Target, UPF0235 protein E6J17_04835 from the Terrabacteria group: MTENEVRFAVRLTPRGGSDAVEGVVDGVLRARVAAPPVEGAANQALLRLLADELGVARRAVRLVAGAAGRQKLVVVEGMTPGEVLARWPGLRV

Starting binder, a nanobody numbered sequentially along its chain: QVQLQQSGGGLVQAGGSLRLSCAASGRTLSRYNIGWFRQAPGKEREFVGGIAHRTGITTYADSVRGRFTISRDDAKATVYLQMNSLKPEDTAVYYCATVVIDRRGGRSKRTIIWGQGTQVTVSS

Predicted complex (target, then binder):
Amino acid sequence: MTENEVRFAVRLTPRGGSDAVEGVVDGVLRARVAAPPVEGAANQALLRLLADELGVARRAVRLVAGAAGRQKLVVVEGMTPGEVLARWPGLRV
Amino acid sequence: QVQLQQSGGGLVQAGGSLRLSCAASGRTLSRYNIGWFRQAPGKEREFVGGIAHRTGITTYADSVRGRFTISRDDAKATVYLQMNSLKPEDTAVYYCATVVIDRRGGRSKRTIIWGQGTQVTVSS
Repeated sequence: MTENEVRFAVRLTPRGGSDAVEGVVDGVLRARVAAPPVEGAANQALLRLLADELGVARRAVRLVAGAAGRQKLVVVEGMTPGEVLARWPGLRV
Repeated sequence: QVQLQQSGGGLVQAGGSLRLSCAASGRTLSRYNIGWFRQAPGKEREFVGGIAHRTGITTYADSVRGRFTISRDDAKATVYLQMNSLKPEDTAVYYCATVVIDRRGGRSKRTIIWGQGTQVTVSS
């Protein structure tokens, strides 16, 4: 049994001027990236942003669902739910 | 590096209340999201609740929701955990914590800064 994997939803805004986590709304992490809304570019920028914001290796952050849409399901390895909630209170994990 | 100093705690009868405090050295606590955790004897440390710095949004573990309230005083760089309707199963050492991202050395590295811990004992 592993407890070091956390899943959460992200709503991503591409072409947002910069890469930033904007906060939590209704249990969902809001983020923006400067990258254009070409599916691969914005998704890669998001995963890099989240790895940086959580201080984990890039490979620890993966996209599970939502590659083509603005609503993403992301998984992070190497963190507990409590650690993620301490970083982003309000997030549904 | 920020340090978190805890206060409050102690022995209380079931049904009673306590307030814990978590204060930052260096006056930057109001810029950090704060989580509360607890660890009962023989158990793993578990998340209790947290507060977002910018929005004041709070989150609580199911076991404490409705009984515990987190608030903050930005002028004092202090976050509070108000614990009401205490039960014997709330007995634990309580910790506040914040996640700090250290970007020195070219990579972001996560560090969790823990307070020193405060014993809460709830008797029947």

The target site includes helical Asp52–Leu54 and Gly82–Arg87, with loop residues Gly55, Gly78, Met79, Pro89 and Gly90. All structures and binding changes here are computed, not measured. Each variant substitutes binder residues in the reference, the best design so far.

## Variant 1

Q: In CDR3, Arg103 forms salt bridges with target Asp52 and Glu53, and Ser108 hydrogen-bonds to Asp52. Arg110 pairs with target Glu83, bonds to Gly78's backbone and lies against Leu54, Gly55 and Met79. What should Arg103→Lys, Ser108→Tyr and Arg110→Asn do together?

A: They are expected to diminish binding sharply, and no reliable pose emerges. Asparagine lacks arginine's reach and charge, but any of the three could be responsible.

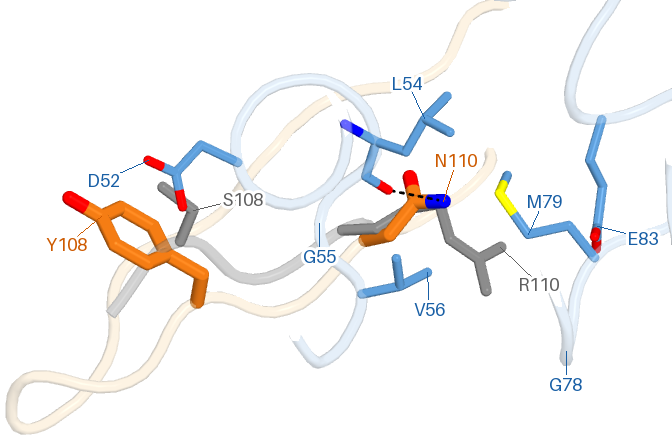
Arg110→Asn and Ser108→Tyr near target Asp52, Gly78 and Glu83, with old side chains gray, new ones orange and target residues blue. These views use one predicted model apiece and draw its polar contacts as dashes; only those that persist from model to model count as bonds in the text.

## Variant 2

Q: CDR3's Lys109 grazes target Gly55. Should I expect Lys109→Arg to boost binding?

A: Yes, a boost is predicted, and this becomes the reference. Arginine also only grazes Gly55, so the contacts do not explain the gain.

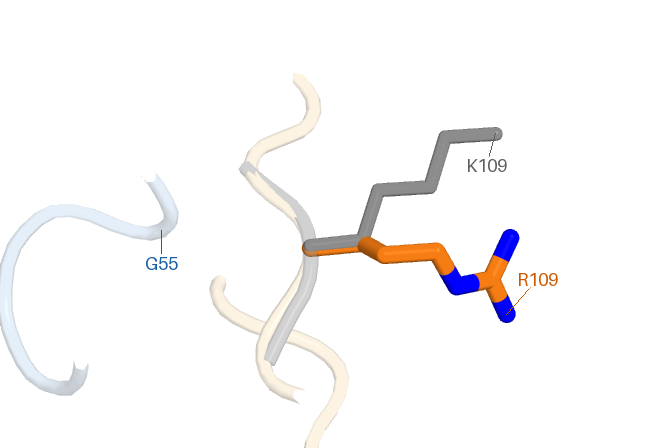
Lys109→Arg beside target Gly55.

## Variant 3

Q: CDR2's Ile57 brushes target Val24, Pro89 and Gly90, while Arg110 holds target Gly78 and Glu83. With Ile57→Gln and Arg110→Gly, how would affinity compare?

A: Predicted affinity is far lower, with no dependable pose. Removing the arginine side chain is the likelier cause, though it is not isolated.

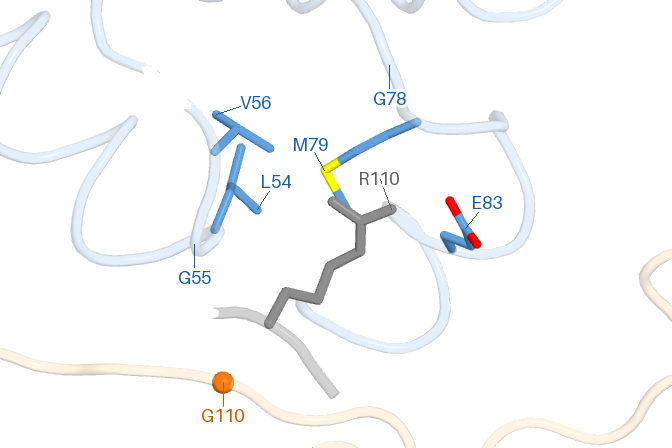
Arg110→Gly laid onto the reference pose, near target Gly78, Met79 and Glu83.

## Variant 4

Q: CDR2's Thr59 hydrogen-bonds to target Gly90's backbone, Ser108 to target Asp52, and Arg110 to target Gly78. Say whether Thr59→Ala, Ser108→Thr and Arg110→Lys raise binding.

A: They don't; predicted binding falls steeply and placement is uncertain. Lysine keeps the charge but may not bridge Gly78 and Glu83 as arginine's broad tip does. The other substitutions could also contribute.

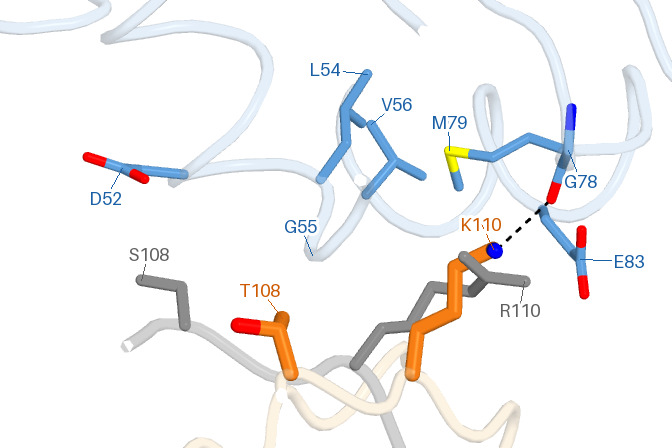
Arg110→Lys and Ser108→Thr near target Asp52, Gly78 and Glu83.

## Variant 5

Q: CDR3's Ile112 rests against target Glu83. What is the expected effect of Ile112→Ser?

A: Binding is expected to weaken greatly. Serine hardly reaches Glu83. Thr59 gains packing against target Gly90, but framework Phe47 loses target Gly82 and Ala52 loses target Pro89, suggesting a looser fit overall.

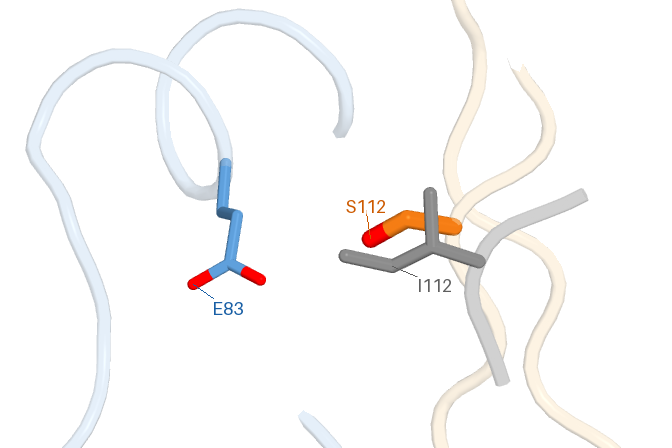
Ile112→Ser beside target Glu83.

## Variant 6

Q: CDR3's Arg104 has no lasting target contact, and Ile112 meets target Glu83. Should I expect a boost from Arg104→Ser with Ile112→Ser?

A: No, expect a large decline, with no trustworthy pose. Ile112→Ser alone may be enough to account for it.

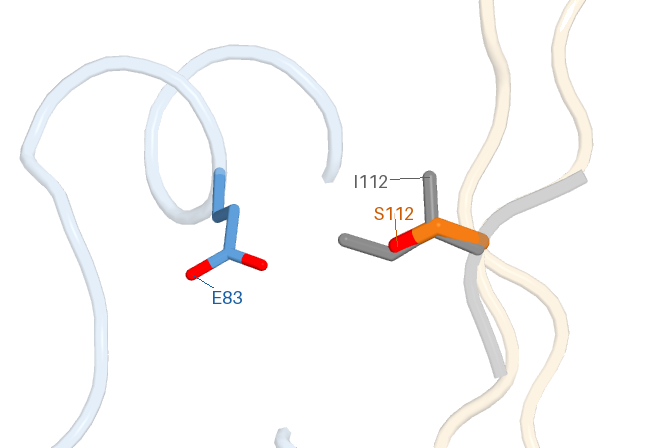
Ile112→Ser near target Glu83.

## Variant 7

Q: In CDR2, Ala52 touches target Pro89 and His53 has no steady contact, while CDR3's Ile112 meets target Glu83. With Ala52→Ile, His53→Gly and Ile112→Ser, how would affinity compare?

A: Predicted affinity is higher, and all three carry forward. Ser112 now hydrogen-bonds to Glu83. Ile52 sits against Pro89, joined by Phe47 and Thr59, and framework Phe37 gains target Leu85. Phe47 loses target Gly82, and Thr59 its bond to target Gly90.

Since Ile112→Ser alone fares badly, the CDR2 pair apparently changes the fit to suit serine. Isoleucine offers the proline ring more nonpolar surface and glycine may relax the loop, but their contributions cannot be separated.

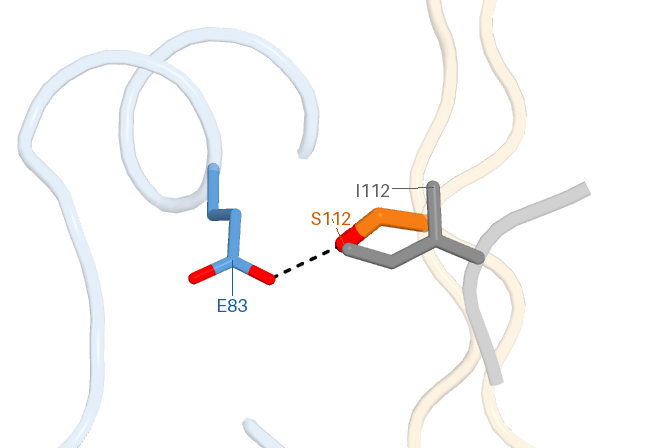
Ile112→Ser next to target Glu83.

## Variant 8

Q: Thr59 contacts target Pro89 and Gly90, and CDR3's Val99 nestles against target Glu83, Ala86 and Arg87. Say whether Thr59→Val with Val99→Ala raises binding.

A: It doesn't; computed binding drops heavily and the pose is unresolved. Alanine may leave a gap against the helix, or Thr59's hydroxyl may matter.

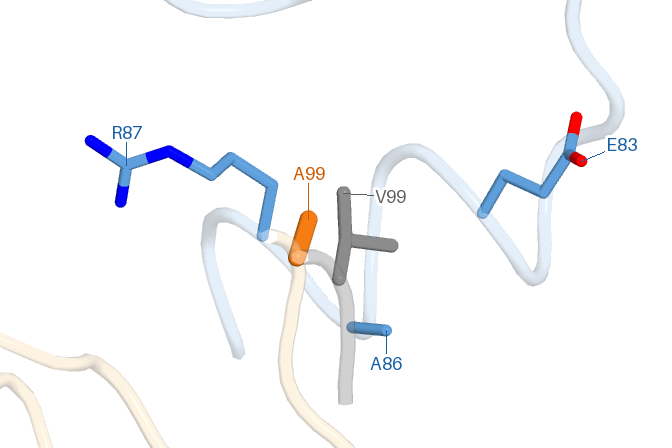
Val99→Ala near target Glu83, Ala86 and Arg87.

## Variant 9

Q: Ile52 lies against target Pro89, and Val99 against the helix bearing target Arg87. What should Ile52→Leu with Val99→Tyr do?

A: They are expected to diminish binding severely, leaving no credible pose. Tyrosine's ring may crowd the helix, although leucine's different branching could also matter.

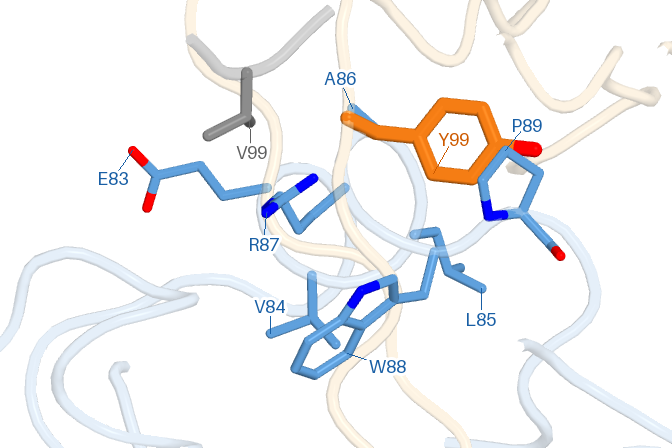
Val99→Tyr laid onto the reference pose, near target Glu83, Ala86 and Arg87.

## Variant 10

Q: Val99 touches target Arg87, Arg103 pairs with target Asp52 and Glu53 while also lying near Arg87, and Arg109 skims target Gly55. Should I expect a boost from Val99→Lys, Arg103→Asn and Arg109→Gly?

A: No, expect a steep decline and uncertain docking. Lysine could bring like charge beside Arg87, while asparagine cannot form salt bridges. No single cause is established.

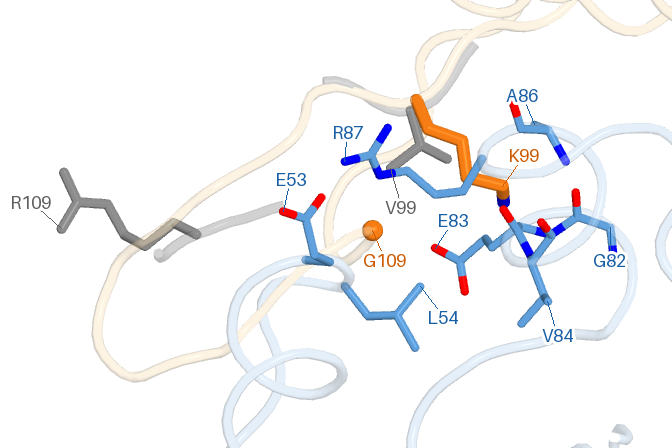
Val99→Lys and Arg109→Gly laid onto the reference pose, near target Glu53, Glu83 and Arg87.

## Variant 11

Q: CDR2's Ile51 brushes target Pro89, and Arg110 engages target Gly78, Met79 and Glu83. With Ile51→Val and Arg110→Ser, how would affinity compare?

A: Modelled affinity is much lower, without a settled pose. Serine is probably too short for these contacts. Every Arg110 replacement fares badly, though always alongside other substitutions.

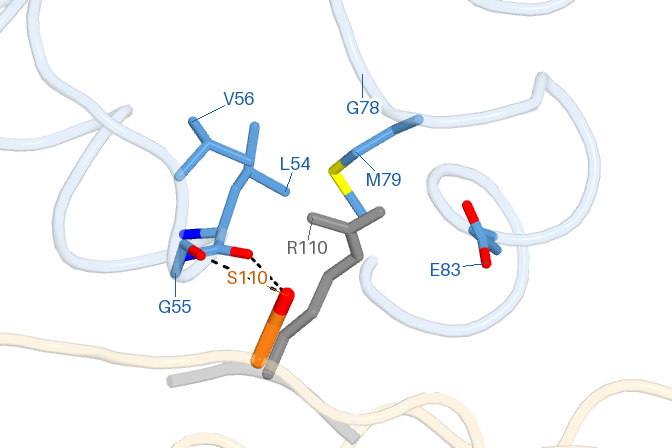
Arg110→Ser near target Gly78, Met79 and Glu83.

## Variant 12

Q: Val99 fits against target Glu83, Ala86 and Arg87. Say whether Val99→Tyr alone raises binding.

A: It doesn't; predicted binding plunges and no convincing pose remains. Tyrosine is thus harmful without Ile52→Leu, probably because the space suits a compact side chain.

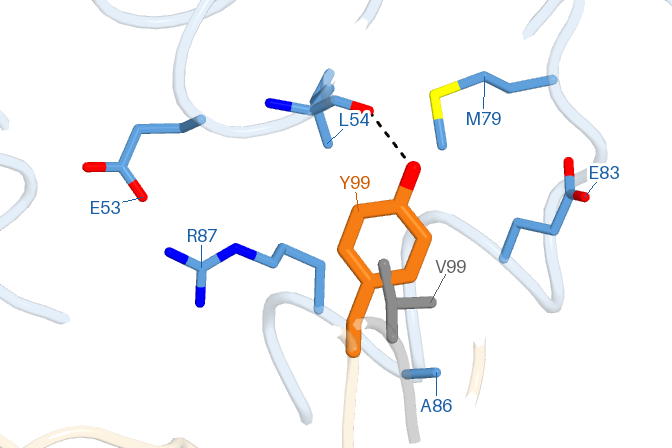
Val99→Tyr near target Glu83, Ala86 and Arg87.

## Variant 13

Q: CDR1's Asn33 hydrogen-bonds to target Arg87's backbone and touches Pro89, while CDR3's Thr98 grazes target Ala86. What is the expected effect of Asn33→Glu with Thr98→Ile?

A: A large loss of binding is expected, with no reliable placement. Glutamate cannot donate a hydrogen bond as asparagine does, which may matter, but isoleucine's part is unknown.

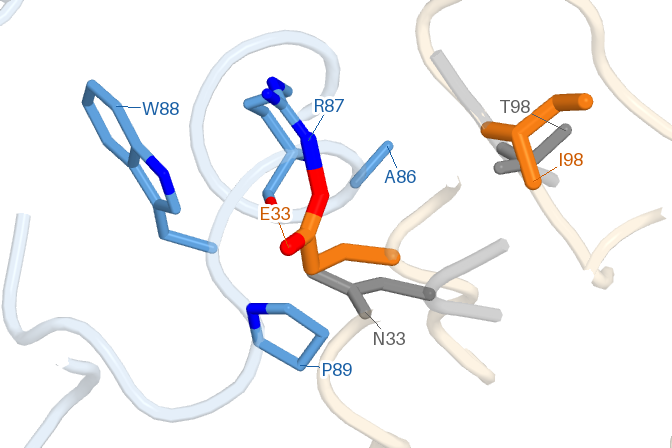
Asn33→Glu and Thr98→Ile near target Ala86, Arg87 and Pro89.

## Variant 14

Q: CDR1's Ile34 and CDR2's Gly50 lightly touch target Pro89, and Ser108 bonds to target Asp52's side chain and backbone. Should I expect a boost from Ile34→Lys, Gly50→Asp and Ser108→Met?

A: No, expect a major decline and an undetermined pose. New charges may disturb the fold or the nonpolar patch around Pro89, and methionine may be too bulky.

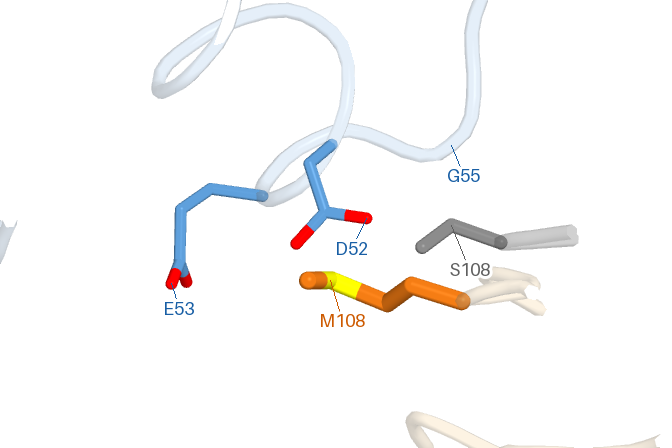
Ser108→Met laid onto the reference pose, near target Asp52, Glu53 and Gly55.

## Variant 15

Q: Thr98 skims target Ala86, and Ser108 hydrogen-bonds to target Asp52. With Thr98→Val and Ser108→Ala, how would affinity compare?

A: Predicted affinity is higher, giving a new reference. Ala108 rests against Asp52 without the hydrogen bonds, Val98 has no steady contact, and Val99 loses Ala86. These contacts do not explain the gain, but they suggest that small size matters more at 108 than a hydroxyl.

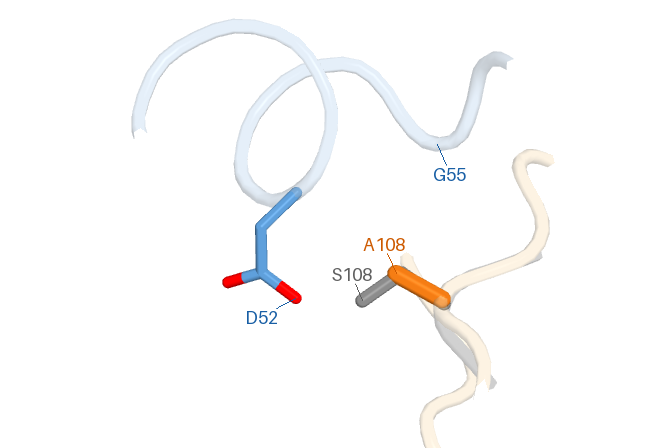
Ser108→Ala near target Asp52 and Gly55.

## Variant 16

Q: CDR1's Arg31 makes no consistent target contact. Say whether Arg31→Lys raises binding.

A: It doesn't; predicted binding is about flat, and the reference stays. Lysine likewise stays clear of the target, which probably explains the indifference.

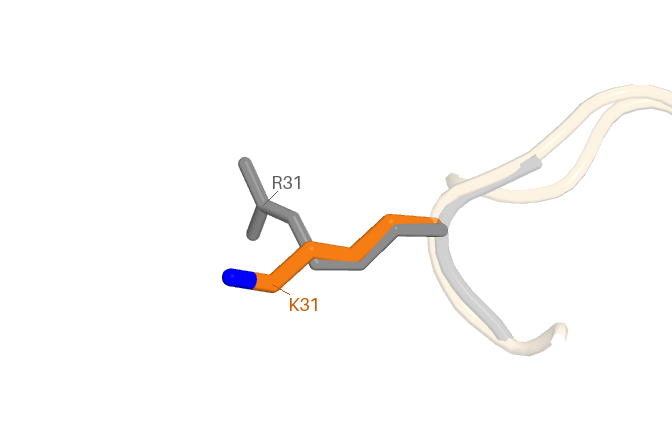
Arg31→Lys, with no target residue close enough to draw.

## What the target favors

The best design is variant 15: QVQLQQSGGGLVQAGGSLRLSCAASGRTLSRYNIGWFRQAPGKEREFVGGIIGRTGITTYADSVRGRFTISRDDAKATVYLQMNSLKPEDTAVYYCAVVVIDRRGGRARRTSIWGQGTQVTVSS

It carries Ala52→Ile, His53→Gly, Thr98→Val, Ser108→Ala, Lys109→Arg and Ile112→Ser. Its predicted binding is far better than the start's, with moderate confidence in the interface.

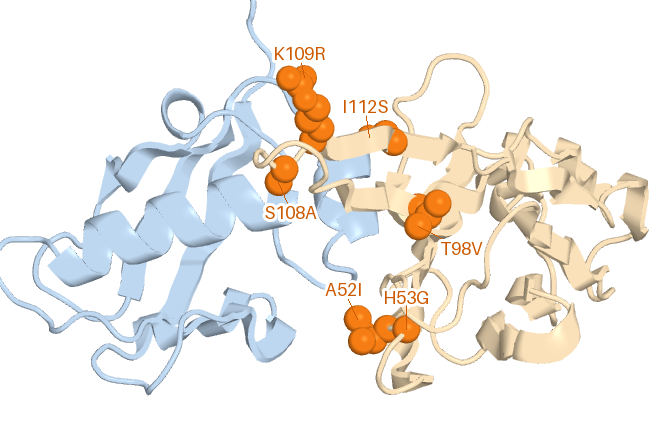
The final complex, with the target pale blue, the binder pale orange and substituted side chains as orange spheres.

The predictions favor long, positive side chains at the target's acidic patches: Arg103 for Asp52 and Glu53, and Arg110 for Glu83 and Gly78's backbone. They favor nonpolar cover from Phe37, Phe47, Ile52 and Trp114 across target Gly82, Leu85, Ala86 and Pro89, and from Ile101 at target Leu54. Asn33 supplies a bond to target Arg87's backbone, and Thr59 borders Pro89 and Gly90.

They also favor compact valine at 99, a small residue at 108 and arginine over lysine at 109. Ser112 is favored only in company with the Ile52 and Gly53 pair. The clearest things to avoid are tyrosine at 99 and Ile112→Ser alone. Replacing Arg103, Arg110 or Asn33, or enlarging 108, also looks risky, though that evidence comes only from combined substitutions.